Biochemist: The target is a bacterial predicted RNA-binding protein containing a PUA-like domain.

Target sequence: MNYWLMKSEPDVYSWDDLVRDKKTVWEGVRNYQARNNLKAMKKGDLAFFYHSNEGKAIVGIAKIVKEHYPDPTDNEWSVVDISPDKKLKTPITLAQIKSDKRLTDMALVRVSRLSVQPVKKEEFDMVIALSEGK

Starting minibinder: EERRRRERIARHMKALAAYLRELAKYIRQGRELAEEGDEEEMREFRQDLREFLLAFGRFLRRMARELRELQ

In silico complex, binder last:
Amino acid sequence: MNYWLMKSEPDVYSWDDLVRDKKTVWEGVRNYQARNNLKAMKKGDLAFFYHSNEGKAIVGIAKIVKEHYPDPTDNEWSVVDISPDKKLKTPITLAQIKSDKRLTDMALVRVSRLSVQPVKKEEFDMVIALSEGK
Amino acid sequence: EERRRRERIARHMKALAAYLRELAKYIRQGRELAEEGDEEEMREFRQDLREFLLAFGRFLRRMARELRELQ
């Protein structure tokens, strides 16, 4: 099982929108590194849902429910389908992650432009523990 | 026929919007890197931007051709 982080602008598509929709096509990716990460996802993988721009926080966990397929609007690009898995008990901000030495190597900190990123299992578990007050 | 034509145009506009949103992200990232980025971050940014612009150019040419075919 692999772990990921996926960035969304909350004014465009928020965690609450995903919960309402129950499943969505993760579309609009136009960066080759992010596309390659989508292609590496497996059904059942977990991904942090990250609100970018003004929210700048991890707010929930999504699950990959359909592996990559061509973007119907442009076959050069790929999409996956995701569903909500679990809302974090408390959102974990980018600032909190930057201030925690255990998490400073996260791709979220190192490669801020990358909208779909790998997350190490230990990083994933630590963020969840932080959200739960541990 | 007209419905299929509208659907193809809508798909092109949606794809165009996705490219434009990504371009806006590059513009914001470029501003940030000009203030705080180091040489390696700038090199990686320029490479990513180059690859993106090439893909966008291919898309624009394909869209223009397909729109002409709908006339």
């Amino acid at each position: 099982m692999n772990y990921w982080l996926m960035k969304s602008e909350p004014d465009v598509y928020s965690w609450d929108d995903l919960v309402r929709d129950k499943k969505t096509v993760w579309e609009g990716v136009r960066n080759y590194q992010a596309r390659n990460n989508l292609k590496a996802m497996k059904k059942g993988d977990l991904a942090f849902f990250y609100h970018s721009n003004e929210g700048k926080a991890i707010v929930g966990i999504a699950k990959i429910v359909k592996e990559h397929y061509p973007d119907p609007t442009d076959n050069e690009w790929s999409v996956v389908d995701i569903s909500p898995d679990k809302k974090l008990k408390t959102p974990i901000t980018l600032a909190q992650i930057k201030s925690d030495k255990r998490l400073t190597d996260m791709a979220l900190v190192r490669v801020s432009r990358l909208s779909v990123q790998p997350v190490k299992k230990e990083e994933f578990d630590m963020v969840i523990a932080l959200s739960e007050g541990k | 026929e007209e419905r299929r034509r509208r659907e193809r145009i809508a798909r092109h506009m949606k794809a165009l919007a996705a490219y434009l949103r990504e371009l806006a992200k590059y513009i914001r990232q470029g501003r940030e890197l000009a203030e705080e980025g180091d040489e390696e971050e700038m090199r990686e940014f320029r490479q990513d931007l180059r690859e993106f612009l090439l893909a966008f150019g291919r898309f624009l040419r394909r869209m223009a051709r397909e729109l002409r075919e709908l006339q």

Structural biologist: Each effect comes from comparing modelled interfaces, so structures and outcomes alike are computed, not measured.

Biochemist: Binder Y19 lies against target R30 and W77 and hydrogen-bonds to D74 and W77. What is the expected effect on affinity of Y to W at position 19?

Structural biologist: A decrease. Tryptophan keeps the packing but loses both hydrogen bonds, which suggests that the tyrosine hydroxyl matters more than a bigger ring.

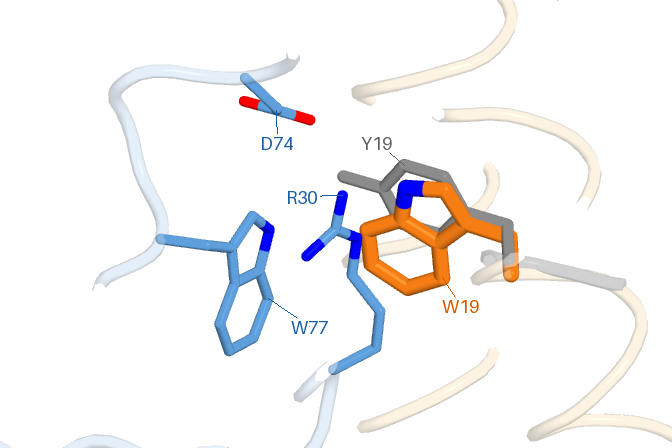
Y to W at position 19, with the old side chain gray, the new one orange, and target R30, D74 and W77 blue. Throughout, dashed lines are the polar contacts of just the one model drawn; some don't hold up in repeat predictions, and the text doesn't count them.

Biochemist: Binder A15 rests on target T73, and binder F59 grazes target D74. Does A to I at position 15, with F to L at position 59, improve on the parent sequence?

Structural biologist: No, predicted binding declines sharply, and the mutant cannot be placed reliably. Isoleucine may crowd T73, but the two effects aren't separated.

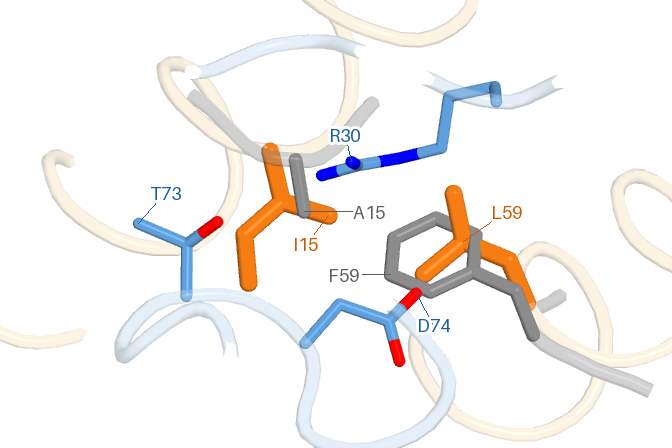
A to I at position 15 and F to L at position 59, with target R30, T73 and D74.

Biochemist: Binder E51 leans on target Y32. Is E to Q at position 51 likely to hurt?

Structural biologist: No, the predicted interaction stays about the same, and the change isn't kept. Glutamine also meets Y32, so that contact apparently needs no charge.

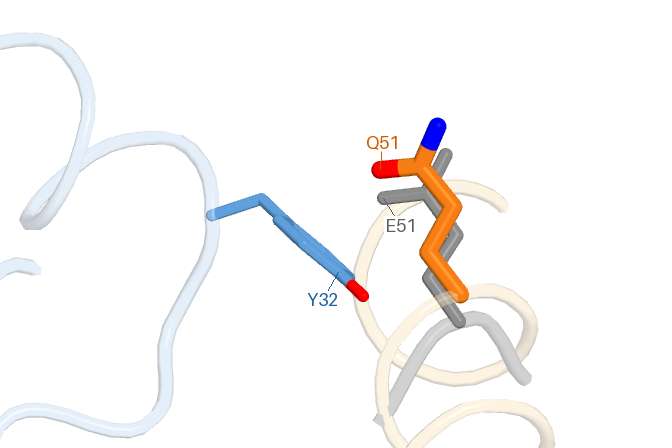
E to Q at position 51, with target Y32.

Biochemist: Binder F45, on the second helix, has no stable target contact. Is binding preserved, improved or reduced following F to N at position 45?

Structural biologist: Improved, in the prediction, so this becomes the parent sequence. Asparagine only brushes target R113, but binder E41, a turn away, now engages target V111, S112 and R113. Removing the ring may let this end of the helix settle closer.

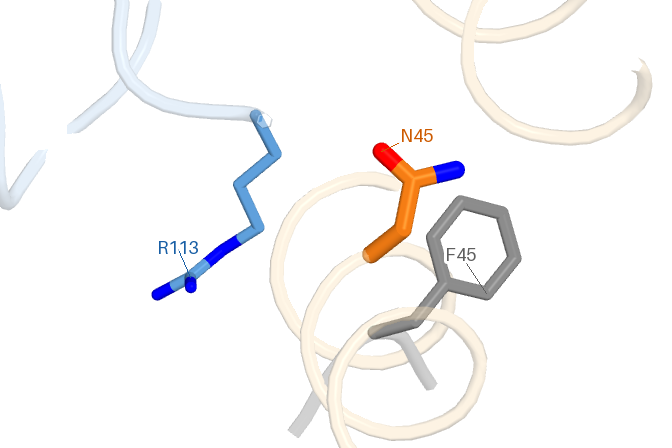
F to N at position 45, with target R113.

Biochemist: Binder E22 sits against target R30. What is expected of affinity with E to K at position 22?

Structural biologist: A large decrease, with no trustworthy bound arrangement. A positive lysine beside that arginine is plausibly repelled.

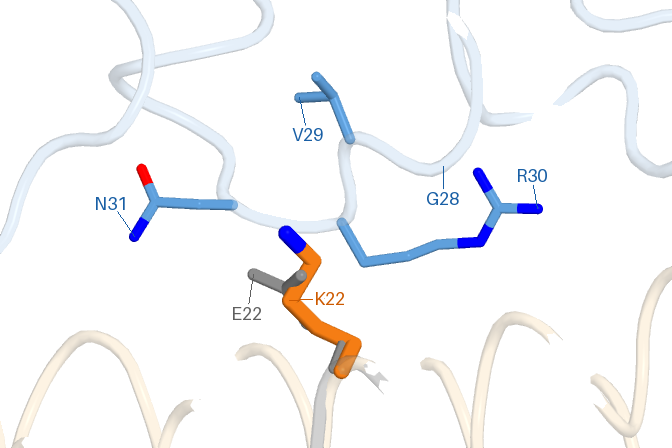
E to K at position 22, laid onto the parent's pose, with target G28, V29, R30 and N31.

Biochemist: Binder L33 just reaches target S112. Does L to V at position 33 bind better than the parent sequence?

Structural biologist: No, predicted binding declines. Valine still skims S112, but binder E41 loses its contact with target V111 and its salt bridge to R113, so the cost may be indirect.

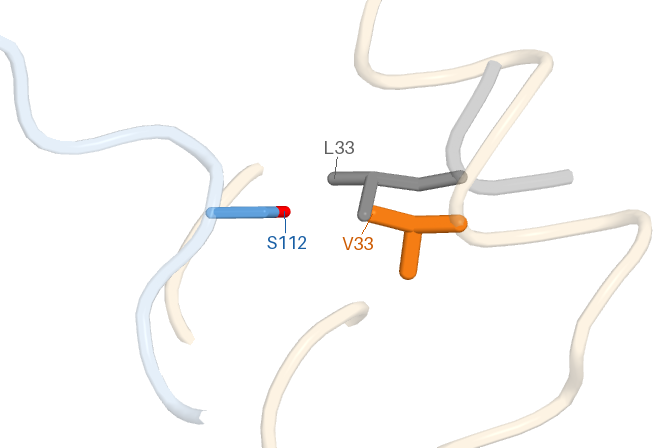
L to V at position 33, with target S112.

Biochemist: Binder A15 touches target T73, and binder E44 forms a salt bridge with target R113. Is A to G at position 15, with E to G at position 44, likely to hurt?

Structural biologist: No, it is predicted to help, and both changes carry forward. The glycines hardly touch the target, but binder E41 gains contacts with target S112 and R113, and binder F59 settles on target D74. Smaller residues may allow a closer fit, though neither change can be credited alone.

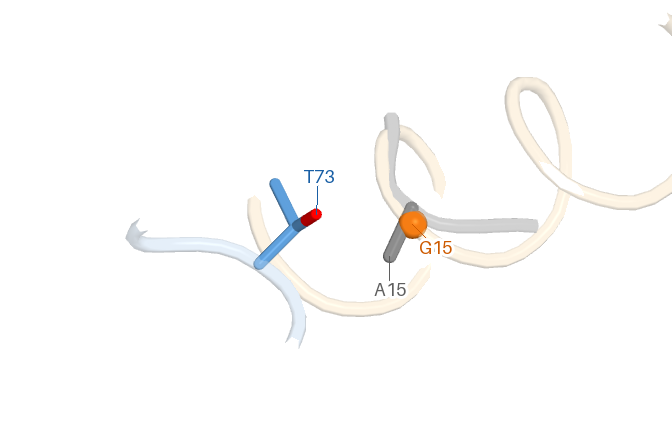
A to G at position 15, with target T73.

Biochemist: With binder F59 now against target D74, is binding preserved, improved or reduced by F to L at position 59 alone?

Structural biologist: Reduced, by prediction. Leucine scarcely meets D74, probably because it lacks the ring's reach.

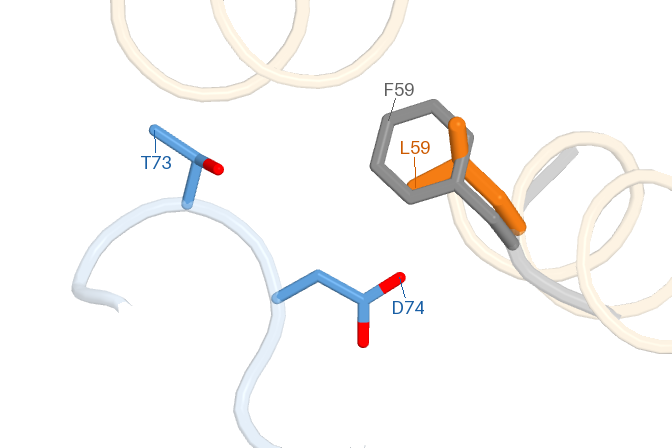
F to L at position 59, with target T73 and D74.

Biochemist: Binder D48 hydrogen-bonds to target N31 and pairs with R113. How is affinity expected to respond to D to M at position 48?

Structural biologist: With a large decrease. Methionine lies against R113 but replaces neither polar interaction, and binder E41 loses its hydrogen bonds to the target backbone. The aspartate seems to support a wider network.

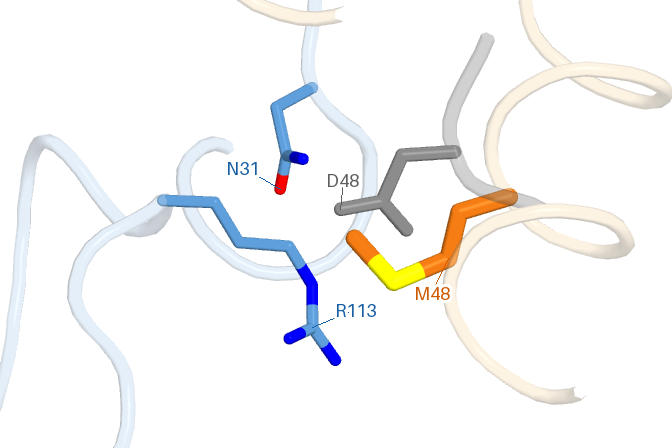
D to M at position 48, with target N31 and R113.

Biochemist: Binder R11 touches target T73, while binder E41 grips target V111, S112 and R113. Does R to H at position 11, with E to R at position 41, improve on the parent sequence?

Structural biologist: No, modelled binding falls steeply. Histidine contacts target P72 and T73, but the new arginine finds no lasting partner. Reversing the charge beside R113 is the likelier cause, though it isn't isolated.

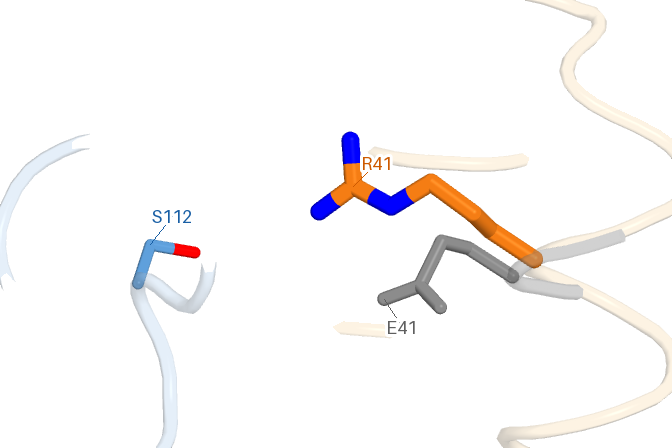
E to R at position 41, with the old binder laid onto the new pose and target S112 drawn.

Biochemist: Binder Y26 hydrogen-bonds to target N31 and the R30 backbone, and binder D48 links target N31 and R113. Is Y to T at position 26, with D to T at position 48, likely to hurt?

Structural biologist: Yes, the predicted loss is large. Position 26 lets go of the target, and position 48 only grazes its partners. Threonine presumably lacks the reach for one job and the charge for the other.

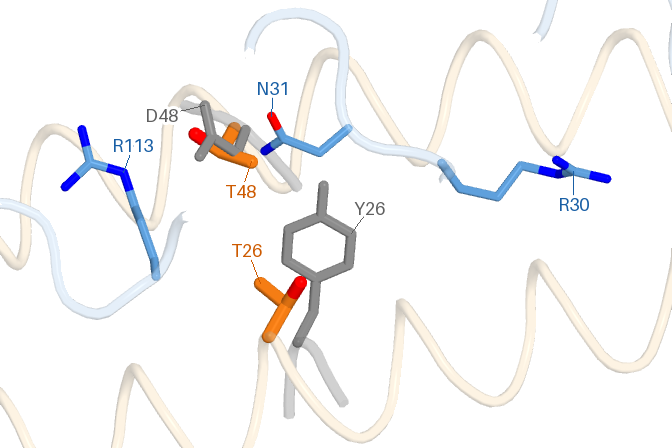
Y to T at position 26 and D to T at position 48, with target R30, N31 and R113.

Biochemist: Binder F52 presses against target R30. Is binding preserved, improved or reduced following F to Q at position 52?

Structural biologist: Greatly reduced, as modelled. Yet glutamine touches target R30 and W77 and hydrogen-bonds to the R30 backbone, so its contacts don't explain the loss. Perhaps this site needs a hydrophobic ring.

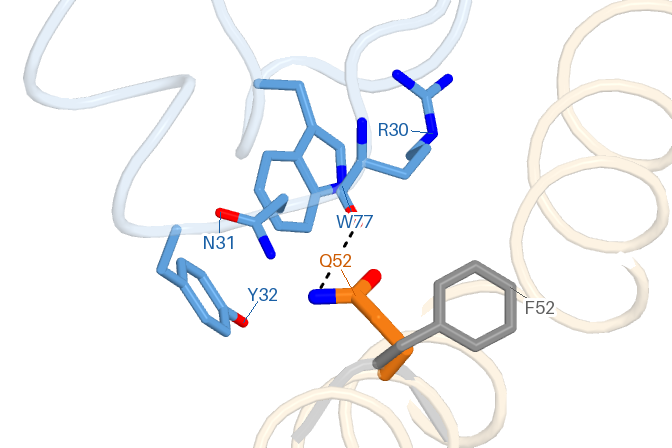
F to Q at position 52, with target R30, N31, Y32 and W77.

Biochemist: Binder Q29 lies along target R113. What is the expected effect on affinity of Q to W at position 29?

Structural biologist: A decrease. Tryptophan covers target S112 and R113, but binder E41 loses part of its hold on R113, possibly through crowding.

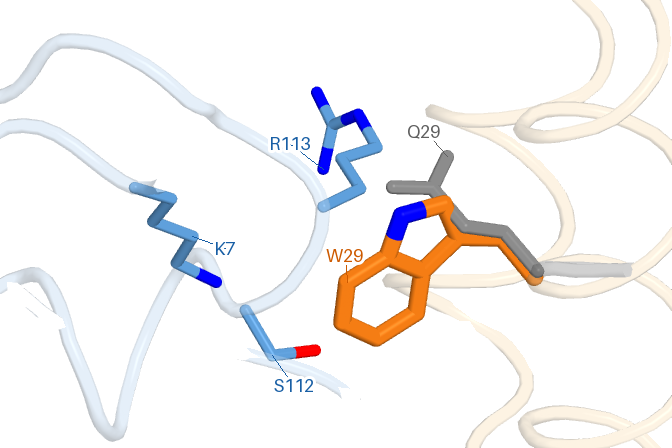
Q to W at position 29, with target K7, S112 and R113.

Biochemist: Binder A18 now makes only glancing contact with target R30. Does A to I at position 18 improve on the parent sequence?

Structural biologist: Yes, predicted binding improves, and the change is kept. Isoleucine nestles against target G28 and R30, probably filling space that alanine leaves open.

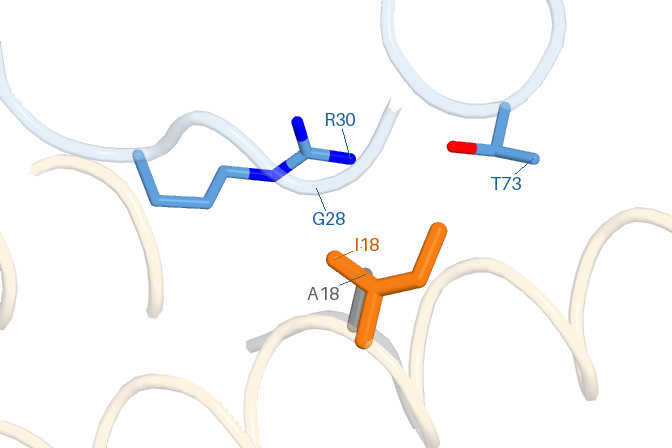
A to I at position 18, with target G28, R30 and T73.

Biochemist: Binder L33 skims target S112, and binder R62 forms a salt bridge with target D74. Is L to D at position 33, with R to L at position 62, likely to hurt?

Structural biologist: No, predicted binding is on a par, and the parent sequence stays. Aspartate still skims S112, and the salt bridge goes. A new hydrogen bond from binder Q29 to S112 may compensate.

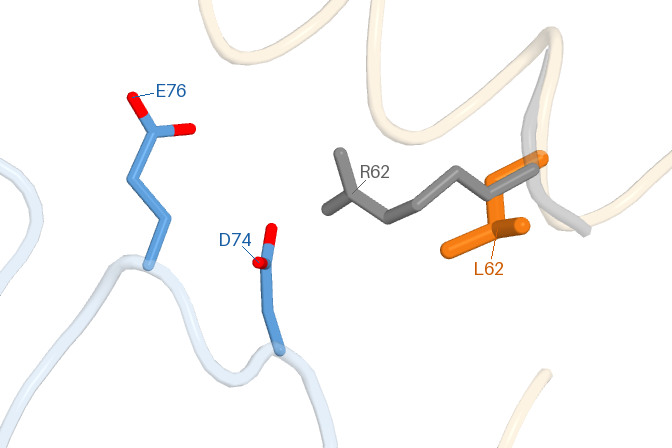
R to L at position 62, with target D74 and E76.

Biochemist: Binder E41 holds the target loop from V111 to R113, and binder F59 meets target D74. Is binding preserved, improved or reduced by E to K at position 41 with F to L at position 59?

Structural biologist: Greatly reduced, in the prediction. Lysine shifts to target V109 and R110, and leucine nearly loses D74. The leucine alone costs less in an earlier parent sequence, so the charge reversal probably adds harm.

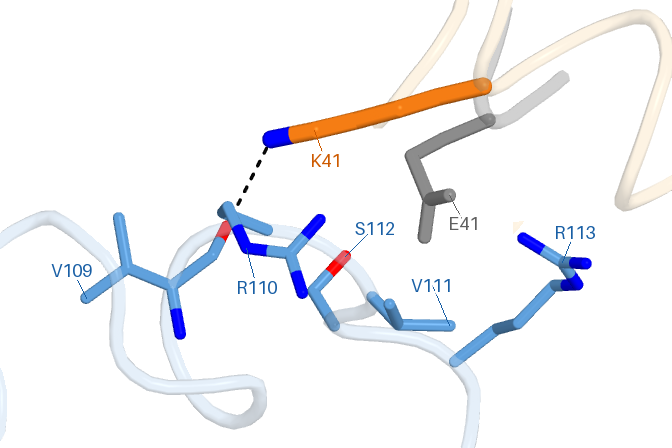
E to K at position 41, with target V109 through R113.

Biochemist: Binder R11 rests on target P72 and T73. What shift in affinity is expected for R to I at position 11?

Structural biologist: None to speak of, so arginine stays. Isoleucine retains only T73, suggesting that the P72 contact adds little.

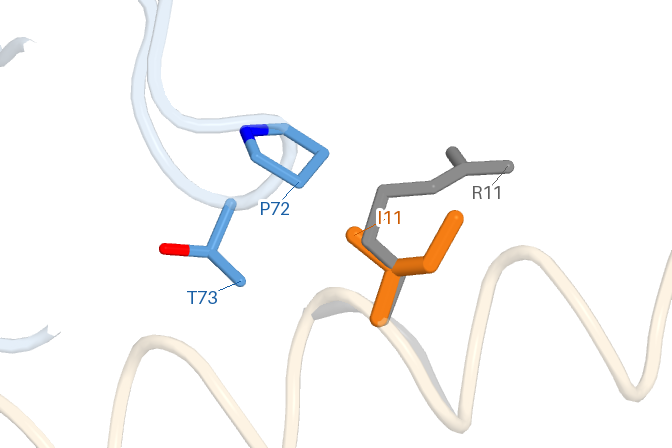
R to I at position 11, with target P72 and T73.

Biochemist: Binder R28 forms a salt bridge with target E9. Does R to A at position 28 improve on the parent sequence?

Structural biologist: No, modelled binding is level, and the mutant is set aside. Alanine loses the contact, but binder K25 pairs with E9 instead, which may cover the loss.

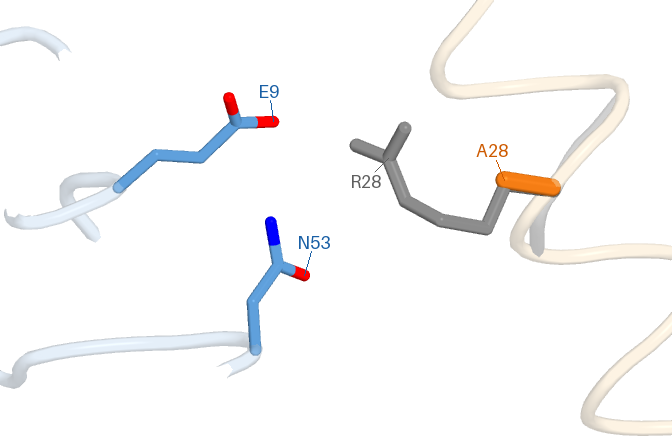
R to A at position 28, with target E9 and N53.

Biochemist: Binder A55 sits against target W77. Is A to L at position 55 likely to hurt?

Structural biologist: Yes, predicted binding suffers badly. Leucine reaches target Y32 as well as W77, but binder R11, E22 and Y26 each lose contact with a partner. The added bulk may wedge the first helix away.

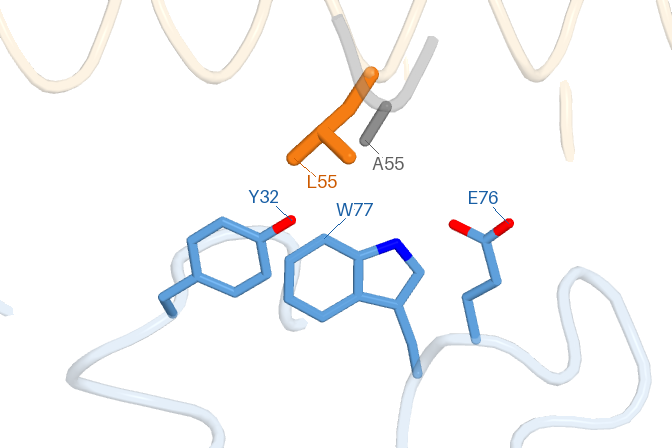
A to L at position 55, with target Y32, E76 and W77.

Biochemist: Which design is best overall?

Structural biologist: The one combining A to G at position 15, A to I at position 18, E to G at position 44 and F to N at position 45. It is predicted to bind far better than the start, with a confidently modelled interface.

Final sequence: EERRRRERIARHMKGLAIYLRELAKYIRQGRELAEEGDEEEMRGNRQDLREFLLAFGRFLRRMARELRELQ

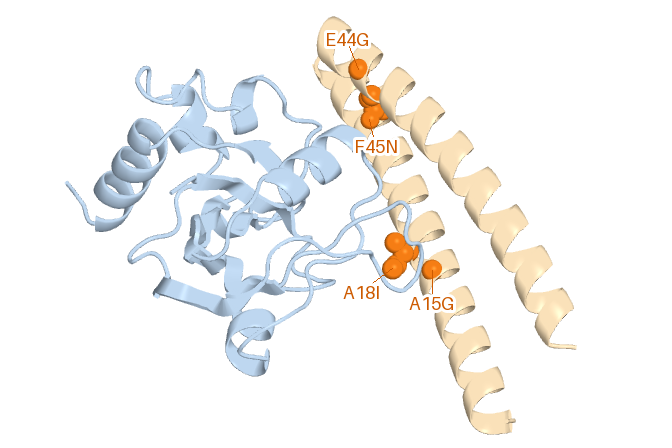
The final complex, with the target pale blue, the binder pale orange and side chains that differ from the start as orange spheres.

Biochemist: What does this target want from a binder?

Structural biologist: The predictions favor acidic residues at binder positions 41 and 48, facing target R113. Around target R30, they favor the binder's hydrogen-bonding Y19 and Y26, hydrophobic I18 and F52, and E22, with binder F59 against target D74. The evidence for positions 26 and 41 comes from paired changes, as does that for glycine at 15 and 44.

They also favor a small residue at binder position 55 and asparagine over phenylalanine at 45, while 11, 28, 51 and 62 appear tolerant. They disfavor positive charge at 22 or 41, loss of the aspartate at 48, and added bulk at 29, 55 and possibly 15.